# A minibinder interface with a DUF3375 family protein

## The starting complex

The starting design is a helical minibinder of 75 residues, set against a DUF3375 family protein from Bacteroidales. All structures and binding outcomes described here are computed, not measured.

Target sequence, possibly a single domain: MDMQVEEITQILRESPSVRLIKSRSVDFFLSFVIEAFEGQSAIMQERLHMLLENRLDEQENALVEDNLEMTRLGESNEQKAKRLIKDWTDKGFLTNYQNEEGEVIYEISSHTSKLMDWVVSLKKRITSVRNRSSRRCLPN

Starting binder: SSRLERLEEEGLEQGREVLEENPNLTEELVEDVVSFGASIFDYLMDQIFGDEEDLDELTEEFKESVKEFLEDLAQ

A model of the two together, with the target as the first chain:
């Protein structure tokens, strides 16, 4: 895994401002799909559901408060995982298709890939401004 | 903070201009993108600049980045 994934993960976890707005759903989503699709471009539905269920279980153990979409009364983490994946697919963040064997396969949409690239580019832009404002670059 | 508010305000101004030209985007998407981007950009400004920052130049870079990202999404 290259530096880009670690930078995105760290940005998503360390930004206090992200906790206060709807973008918590985006940072949770990006963190999850980066990990889930590591080393592969497509994942079977059952495996994706399982991975998200595990992530939700980890959040409960870490006592992380989640206000993205209100937890529904009586909803298990398995049911919540299925609902979130459907919602993300409906919003165009994920795509799916059936293969010839009838299995449902999920892929990251181009919109999601572009979002990940955008976060990296934001850092590059700030760094570029800093370099332009410095007349001396001293090696350390 | 007033810095984050400025990024959000000016980013939304830029994003709505893009929305007018790209009807396949939605206002909700534009608002979510700007809010997310502003939060990330504001955080990174603290990490990279600390207390020395050219807010005018950085705000313009953020607006340009919002424009480019939304236009790319609209394709």
């Amino acid at each position: 895994m290259d530096m880009q994934v670690e930078e995105i993960t760290q940005i998503l976890r360390e930004s206090p401002s992200v906790r206060l707005i709807k973008s918590r759903s985006v940072d949770f989503f990006l963190s999850f799909v980066i990990e889930a699709f590591e080393g592969q471009s497509a994942i079977m539905q059952e495996r994706l559901h399982m991975l998200l269920e595990n992530r939700l279980d980890e959040q409960e153990n870490a006592l992380v408060e989640d206000n993205l979409e209100m937890t529904r009364l009586g909803e298990s983490n398995e049911q919540k995982a299925k609902r979130l994946i459907k919602d993300w697919t409906d919003k165009g963040f994920l795509t799916n298709y059936q293969n010839e064997e009838g299995e449902v396969i999920y892929e990251i949409s181009s919109h999601t890939s572009k979002l990940m690239d955008w976060v990296v580019s934001l850092k590059k832009r700030i760094t570029s401004v800093r370099n332009r404002s410095s007349r001396r670059c001293l090696p350390n | 903070s007033s810095r984050l508010e400025r990024l959000e305000e000016e980013g939304l101004e830029q994003g709505r201009e893009v929305l007018e030209e790209n009807p396949n985007l939605t206002e909700e998407l534009v608002e979510d993108v700007v809010s997310f981007g502003a939060s990330i950009f504001d955080y990174l400004m603290d990490q990279i600049f600390g207390d020395e920052e050219d807010l005018d130049e950085l705000t313009e870079e953020f607006k340009e980045s919002v424009k480019e990202f939304l236009e790319d999404l609209a394709q």

The binder presents its second and third helices to a helical face of the target. On helix 2, Phe36 rests against target Leu12, Val26, Leu115 and Val119, while Ile40, Phe41, Leu44, Met45 and Ile48 cover the region of target Leu122 and Ile126. On helix 3, Ser65, Val66 and Phe69 meet target Trp118, and glutamates pair with target Arg125 and Arg132. Each candidate modifies the working design, the best so far, which is initially this sequence.

## Helices 2 and 3 and their connecting loop

D54Y replaces a binder loop aspartate that has no consistent target contact. Binding under D54Y is predicted to be preserved. Tyr54 reaches target Ser133, while binder Asp72 loses a backbone hydrogen bond to target Lys114. The added contact may be too peripheral to matter, and the replacement is not kept.

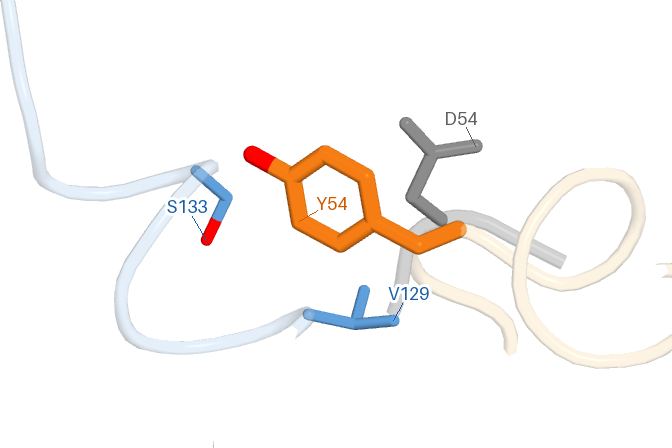
D54Y near target Val129 and Ser133, with the old side chain gray, the new one orange and target residues blue. These views use one predicted model apiece and draw its polar contacts as dashes; the description keeps to bonds found in a majority of the models.

F36W+E68Q alters the binder ring lying against target Leu12, Val26, Leu115 and Val119, and a glutamate paired with target Arg125. Predicted affinity is retained. Trp36 contacts target Ile21, Val26, Leu30, Trp118 and Val119, and Gln68 hydrogen-bonds to Arg125. The hydrophobic patch apparently accommodates a larger ring, but the working design stands.

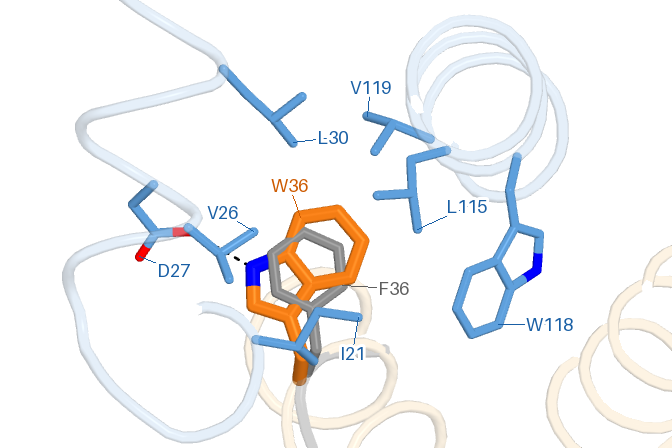
F36W among target Ile21, Val26, Leu30, Trp118 and Val119, with the old binder overlaid on the new pose.

S65T adds a methyl group to a helix 3 serine that hydrogen-bonds to target Trp118 and touches Arg125. Computed affinity is similar to that of the working design. Thr65 keeps both interactions and also leans on Trp118, suggesting room for a small branch. It is not adopted.

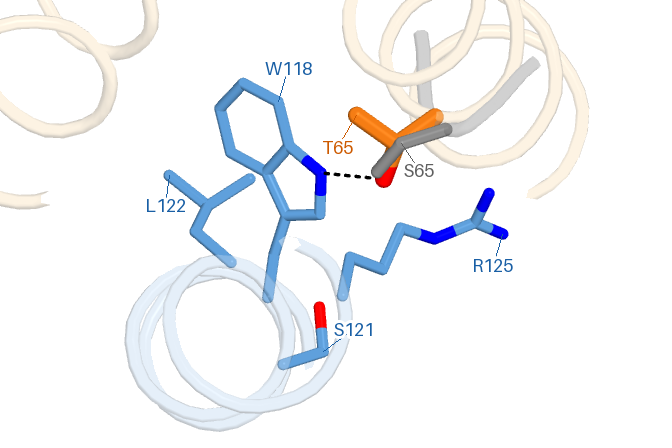
S65T beside target Trp118, Ser121, Leu122 and Arg125.

Y43R+L44F changes neighbours on helix 2: Tyr43 touches target Ser15 and Pro16, and Leu44 touches target Leu122, Lys123 and Ile126. Here the pair keeps predicted binding steady and is set aside. Arg43 finds no lasting partner, while Phe44 meets target Val119, Lys123 and Ile126. The tyrosine contacts seem dispensable, unless the new ring compensates.

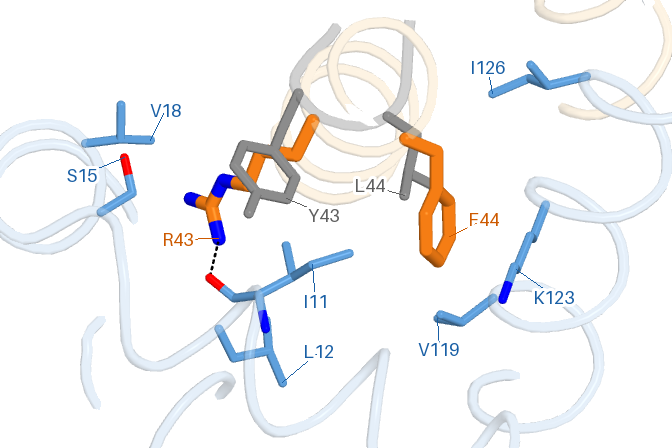
Y43R+L44F with target Ser15, Val119, Lys123 and Ile126.

F36P+E61N replaces the binder ring on the hydrophobic patch and a helix 3 glutamate that bridges target Arg125 and Arg132 and touches Val129. Modelled engagement likely fades, and the candidate is dropped. The binder sits differently, with Pro36 making no stable contact and Asn61 merely resting on target Arg125. Ring loss, helix distortion by proline and lost charge pairing could each contribute.

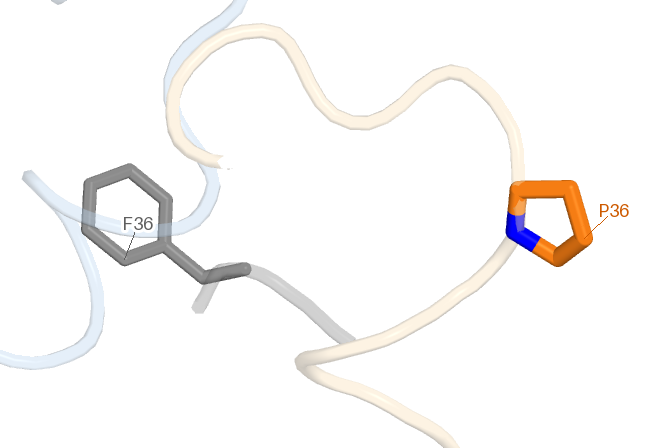
F36P, with the old binder overlaid on the new pose.

E68S shortens a helix 3 glutamate paired with target Arg125. With serine swapped in, the binder is expected to bind much like the working design, which stays. Ser68 only grazes the arginine. Together with the earlier glutamine, this suggests that the salt bridge is optional.

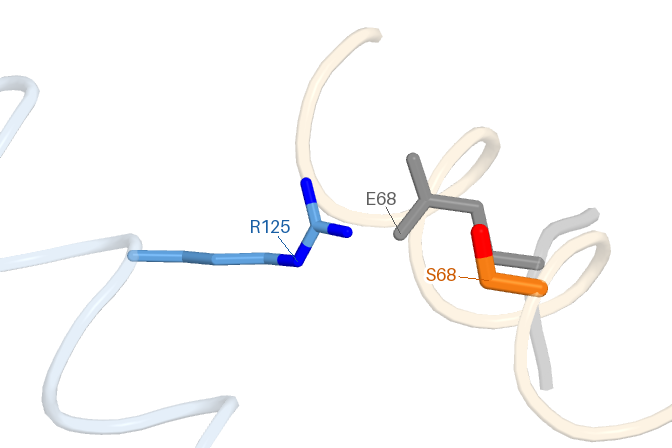
E68S beside target Arg125.

L58F enlarges a helix 3 leucine lying on target Ile126 and Val129. Predicted binding is preserved. Phe58 has the same partners, while binder Phe49 loses contact with Val129, so the extra bulk may simply redistribute packing. Leucine stays.

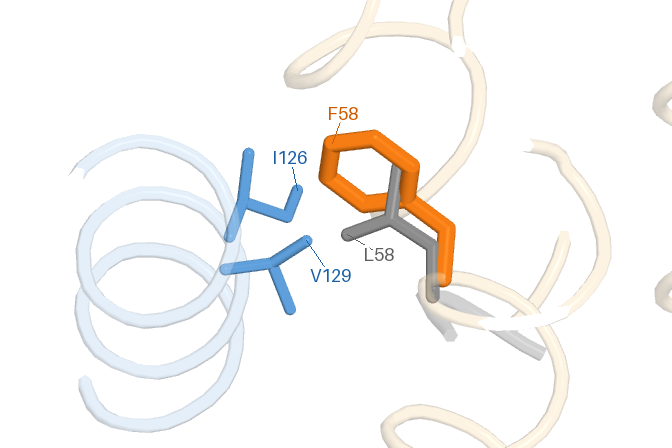
L58F with target Ile126 and Val129.

E57Q+L58M changes that leucine and its neighbour, which touches target Val129 and pairs with Arg132. Computed affinity is retained, and neither replacement is carried forward. Both new residues maintain the packing, but Gln57 gives up the salt bridge, which appears to contribute little.

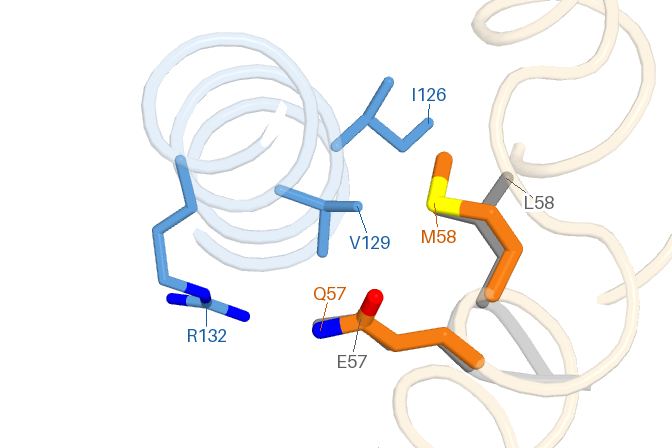
E57Q+L58M with target Ile126, Val129 and Arg132.

## Around target Trp118

L4F+S65A combines a helix 1 position lacking regular target contact with the serine that meets target Trp118 and Arg125. Predicted affinity is similar, leaving the working design unchanged. Phe4 reaches target Ile21, and Ala65 touches both of serine's partners, with a backbone hydrogen bond to Trp118. The serine hydroxyl therefore seems unnecessary.

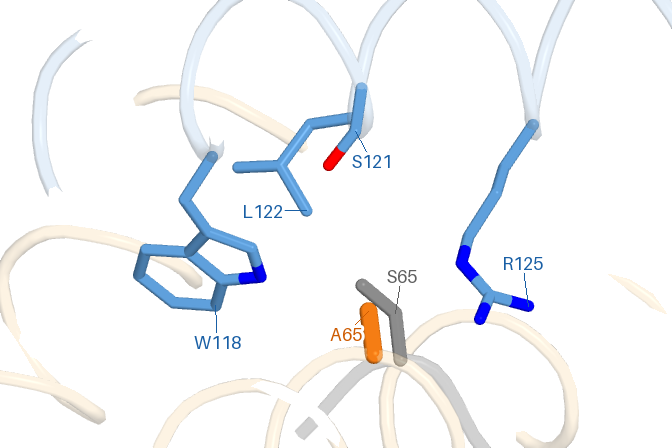
S65A beside target Trp118, Ser121, Leu122 and Arg125.

F69R+L73Q makes the end of helix 3 more polar. Phe69 lies on target Lys114, Leu115 and Trp118, and Leu73 on target His111 and Lys114. Here modelled binding holds steady, and the pair is not kept. Arg69 retains the Trp118 contact and Gln73 hydrogen-bonds to His111, perhaps offsetting the lost packing.

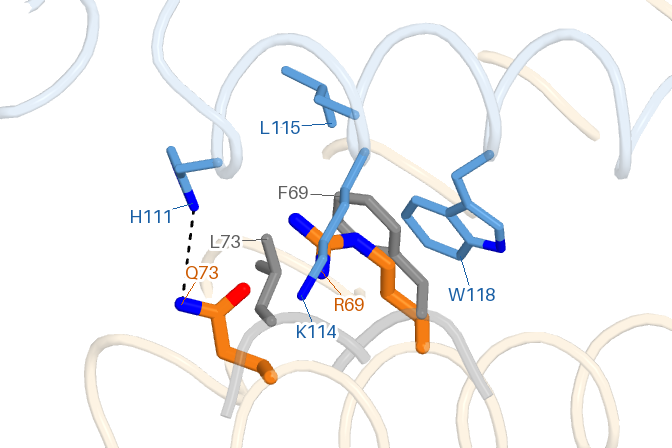
F69R+L73Q with target His111, Lys114, Leu115 and Trp118.

## Helix 2 and its flanking loops

N24Q+L29I changes a residue in the loop before helix 2 and one within that helix, neither in consistent contact with the target. Predicted engagement likely intensifies, and this candidate becomes the working design. Gln24 lies against target Ile8 and Leu12 and makes a backbone hydrogen bond to Thr9, while Ile29 also meets Leu12. Binder Glu28 and Asp32 gain salt bridges to target Lys22, although binder Phe36 leaves Leu12 and Asp72 loses some contact with target Lys114. Wider coverage of the target's N-terminal region plausibly explains the gain, but neither replacement can be credited alone.

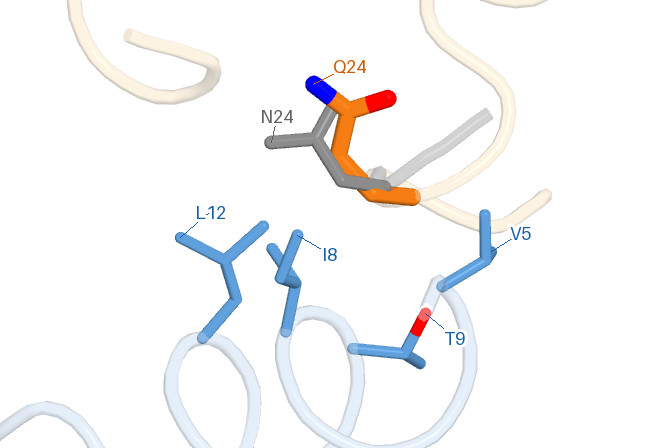
N24Q near target Val5, Ile8, Thr9 and Leu12, with the old binder overlaid on the new pose.

F36I+M45F acts on helix 2, where Phe36 now contacts target Ile21, Val26, Leu115, Trp118 and Val119, and Met45 touches target Ile126. With these swapped in, the design is predicted to be a far weaker binder and is discarded. Ile36 reaches only Ile21, Phe45 scarcely brushes Ile126, and binder Gln24 and Leu44 lose target Leu12 and Leu122, respectively. An underfilled patch at binder position 36 is a likely cause, though M45F may share responsibility.

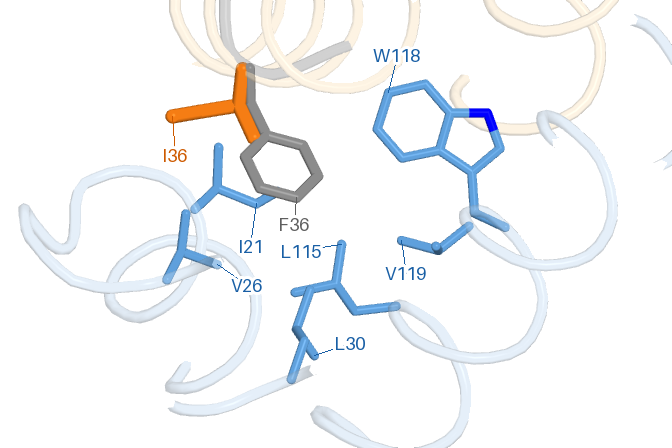
F36I among target Ile21, Val26, Leu30, Leu115, Trp118 and Val119.

S39R lengthens a helix 2 serine with no stable target partner. Predicted binding under S39R is improved, and the replacement joins the working design. Arg39 forms a salt bridge with target Asp27, probably because its long, positive side chain spans a gap that serine cannot. Elsewhere, binder Leu73 gains target Val18, and binder Asp32 loses its salt bridge to target Lys22.

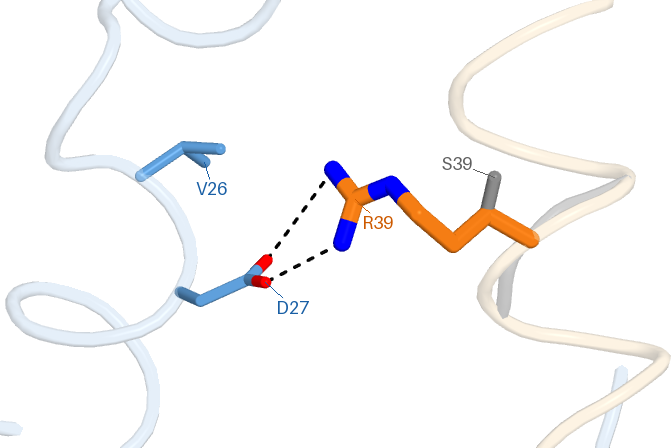
S39R beside target Val26 and Asp27.

F49I replaces a ring in the loop after helix 2 that now only skims target Arg130. Computed affinity is retained, and phenylalanine stays. Ile49 touches target Ile126, which other binder residues already cover, possibly explaining the lack of benefit.

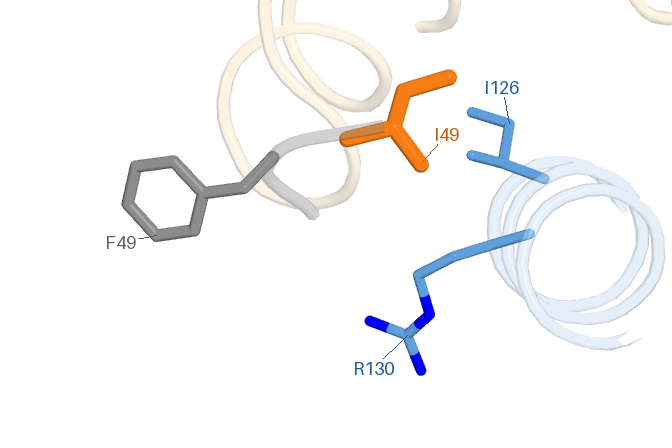
F49I with target Ile126 and Arg130.

I40T introduces a hydroxyl where helix 2 meets target Val119 and Leu122. Predicted affinity is similar to the working design's, and isoleucine stays. Thr40 keeps both contacts, presumably because it shares isoleucine's branched shape.

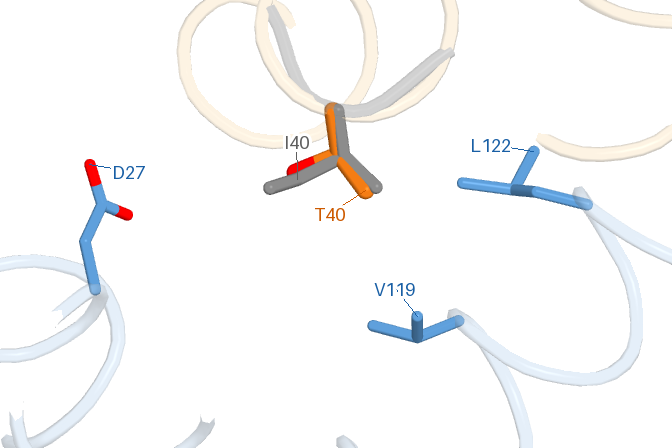
I40T with target Asp27, Val119 and Leu122.

F36Y adds a hydroxyl to the binder ring now surrounded by target Ile21, Val26, Leu30, Leu115, Trp118 and Val119. Here the replacement lowers predicted binding and is rejected. Tyr36 lacks the Leu30 and Val119 contacts, and binder Leu73 loses target Leu12. Since the larger tryptophan is tolerated in the starting background, the hydroxyl's polarity or placement is a likelier cause than size alone.

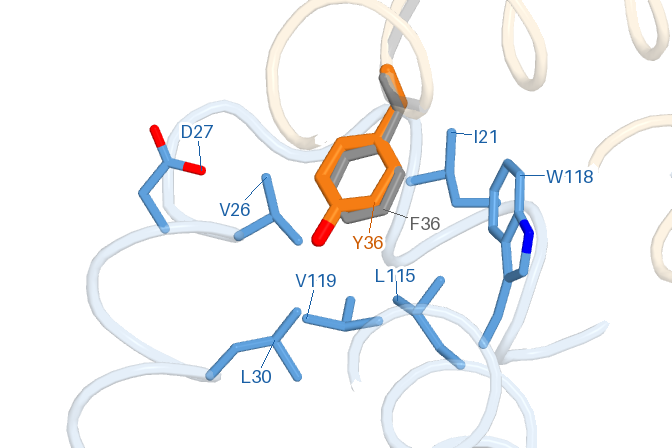
F36Y among target Ile21, Val26, Leu30, Leu115, Trp118 and Val119.

M45I puts a branched side chain where a helix 2 methionine touches target Ile126. Modelled engagement likely remains steady, and the replacement is not adopted. Ile45 keeps that contact, suggesting that either aliphatic side chain serves.

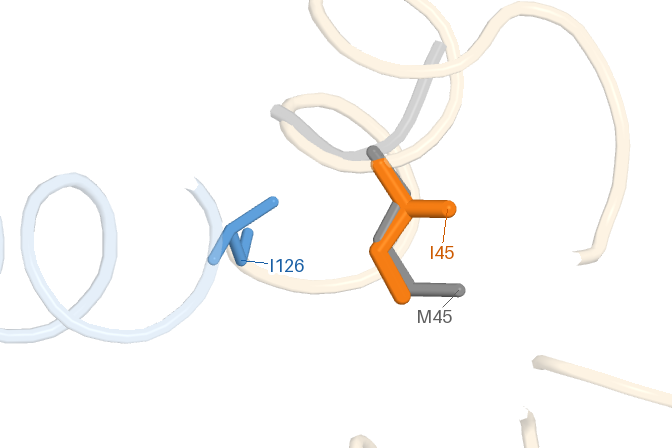
M45I beside target Ile126.

## The whole interface

The best design overall is N24Q+L29I+S39R. Its predicted binding is far better than that of the starting design, and its interface is modelled with confidence.

Final binder: SSRLERLEEEGLEQGREVLEENPQLTEEIVEDVVSFGARIFDYLMDQIFGDEEDLDELTEEFKESVKEFLEDLAQ

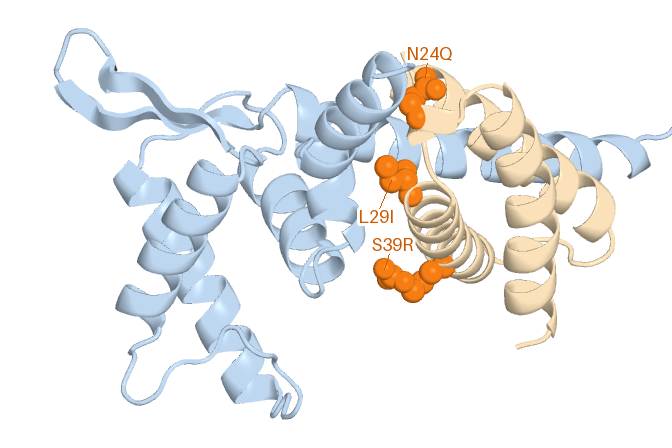
The final complex, with the target pale blue, the binder pale orange and the side chains of N24Q+L29I+S39R as orange spheres.

The predictions favor a hydrophobic helix 2, with phenylalanine at binder position 36 filling the patch around target Val26, Leu30 and Val119. Tryptophan also appears acceptable there. Binder positions 41, 44, 45, 48 and 58 extend the nonpolar surface along target Leu122 and Ile126. The predicted gains come from Gln24 and Ile29 together, near target Leu12, and from Arg39 opposite target Asp27.

On helix 3, small side chains suit position 65 beside target Trp118. The charges at binder positions 57 and 68 each seem optional, whereas Glu61 is prudent to keep because its role is never isolated. Binder positions 40, 43, 49, 54, 69 and 73 accept the replacements tried without predicted gain. The predictions argue against tyrosine at position 36 and, less certainly because each comes with a second replacement, against proline or isoleucine there.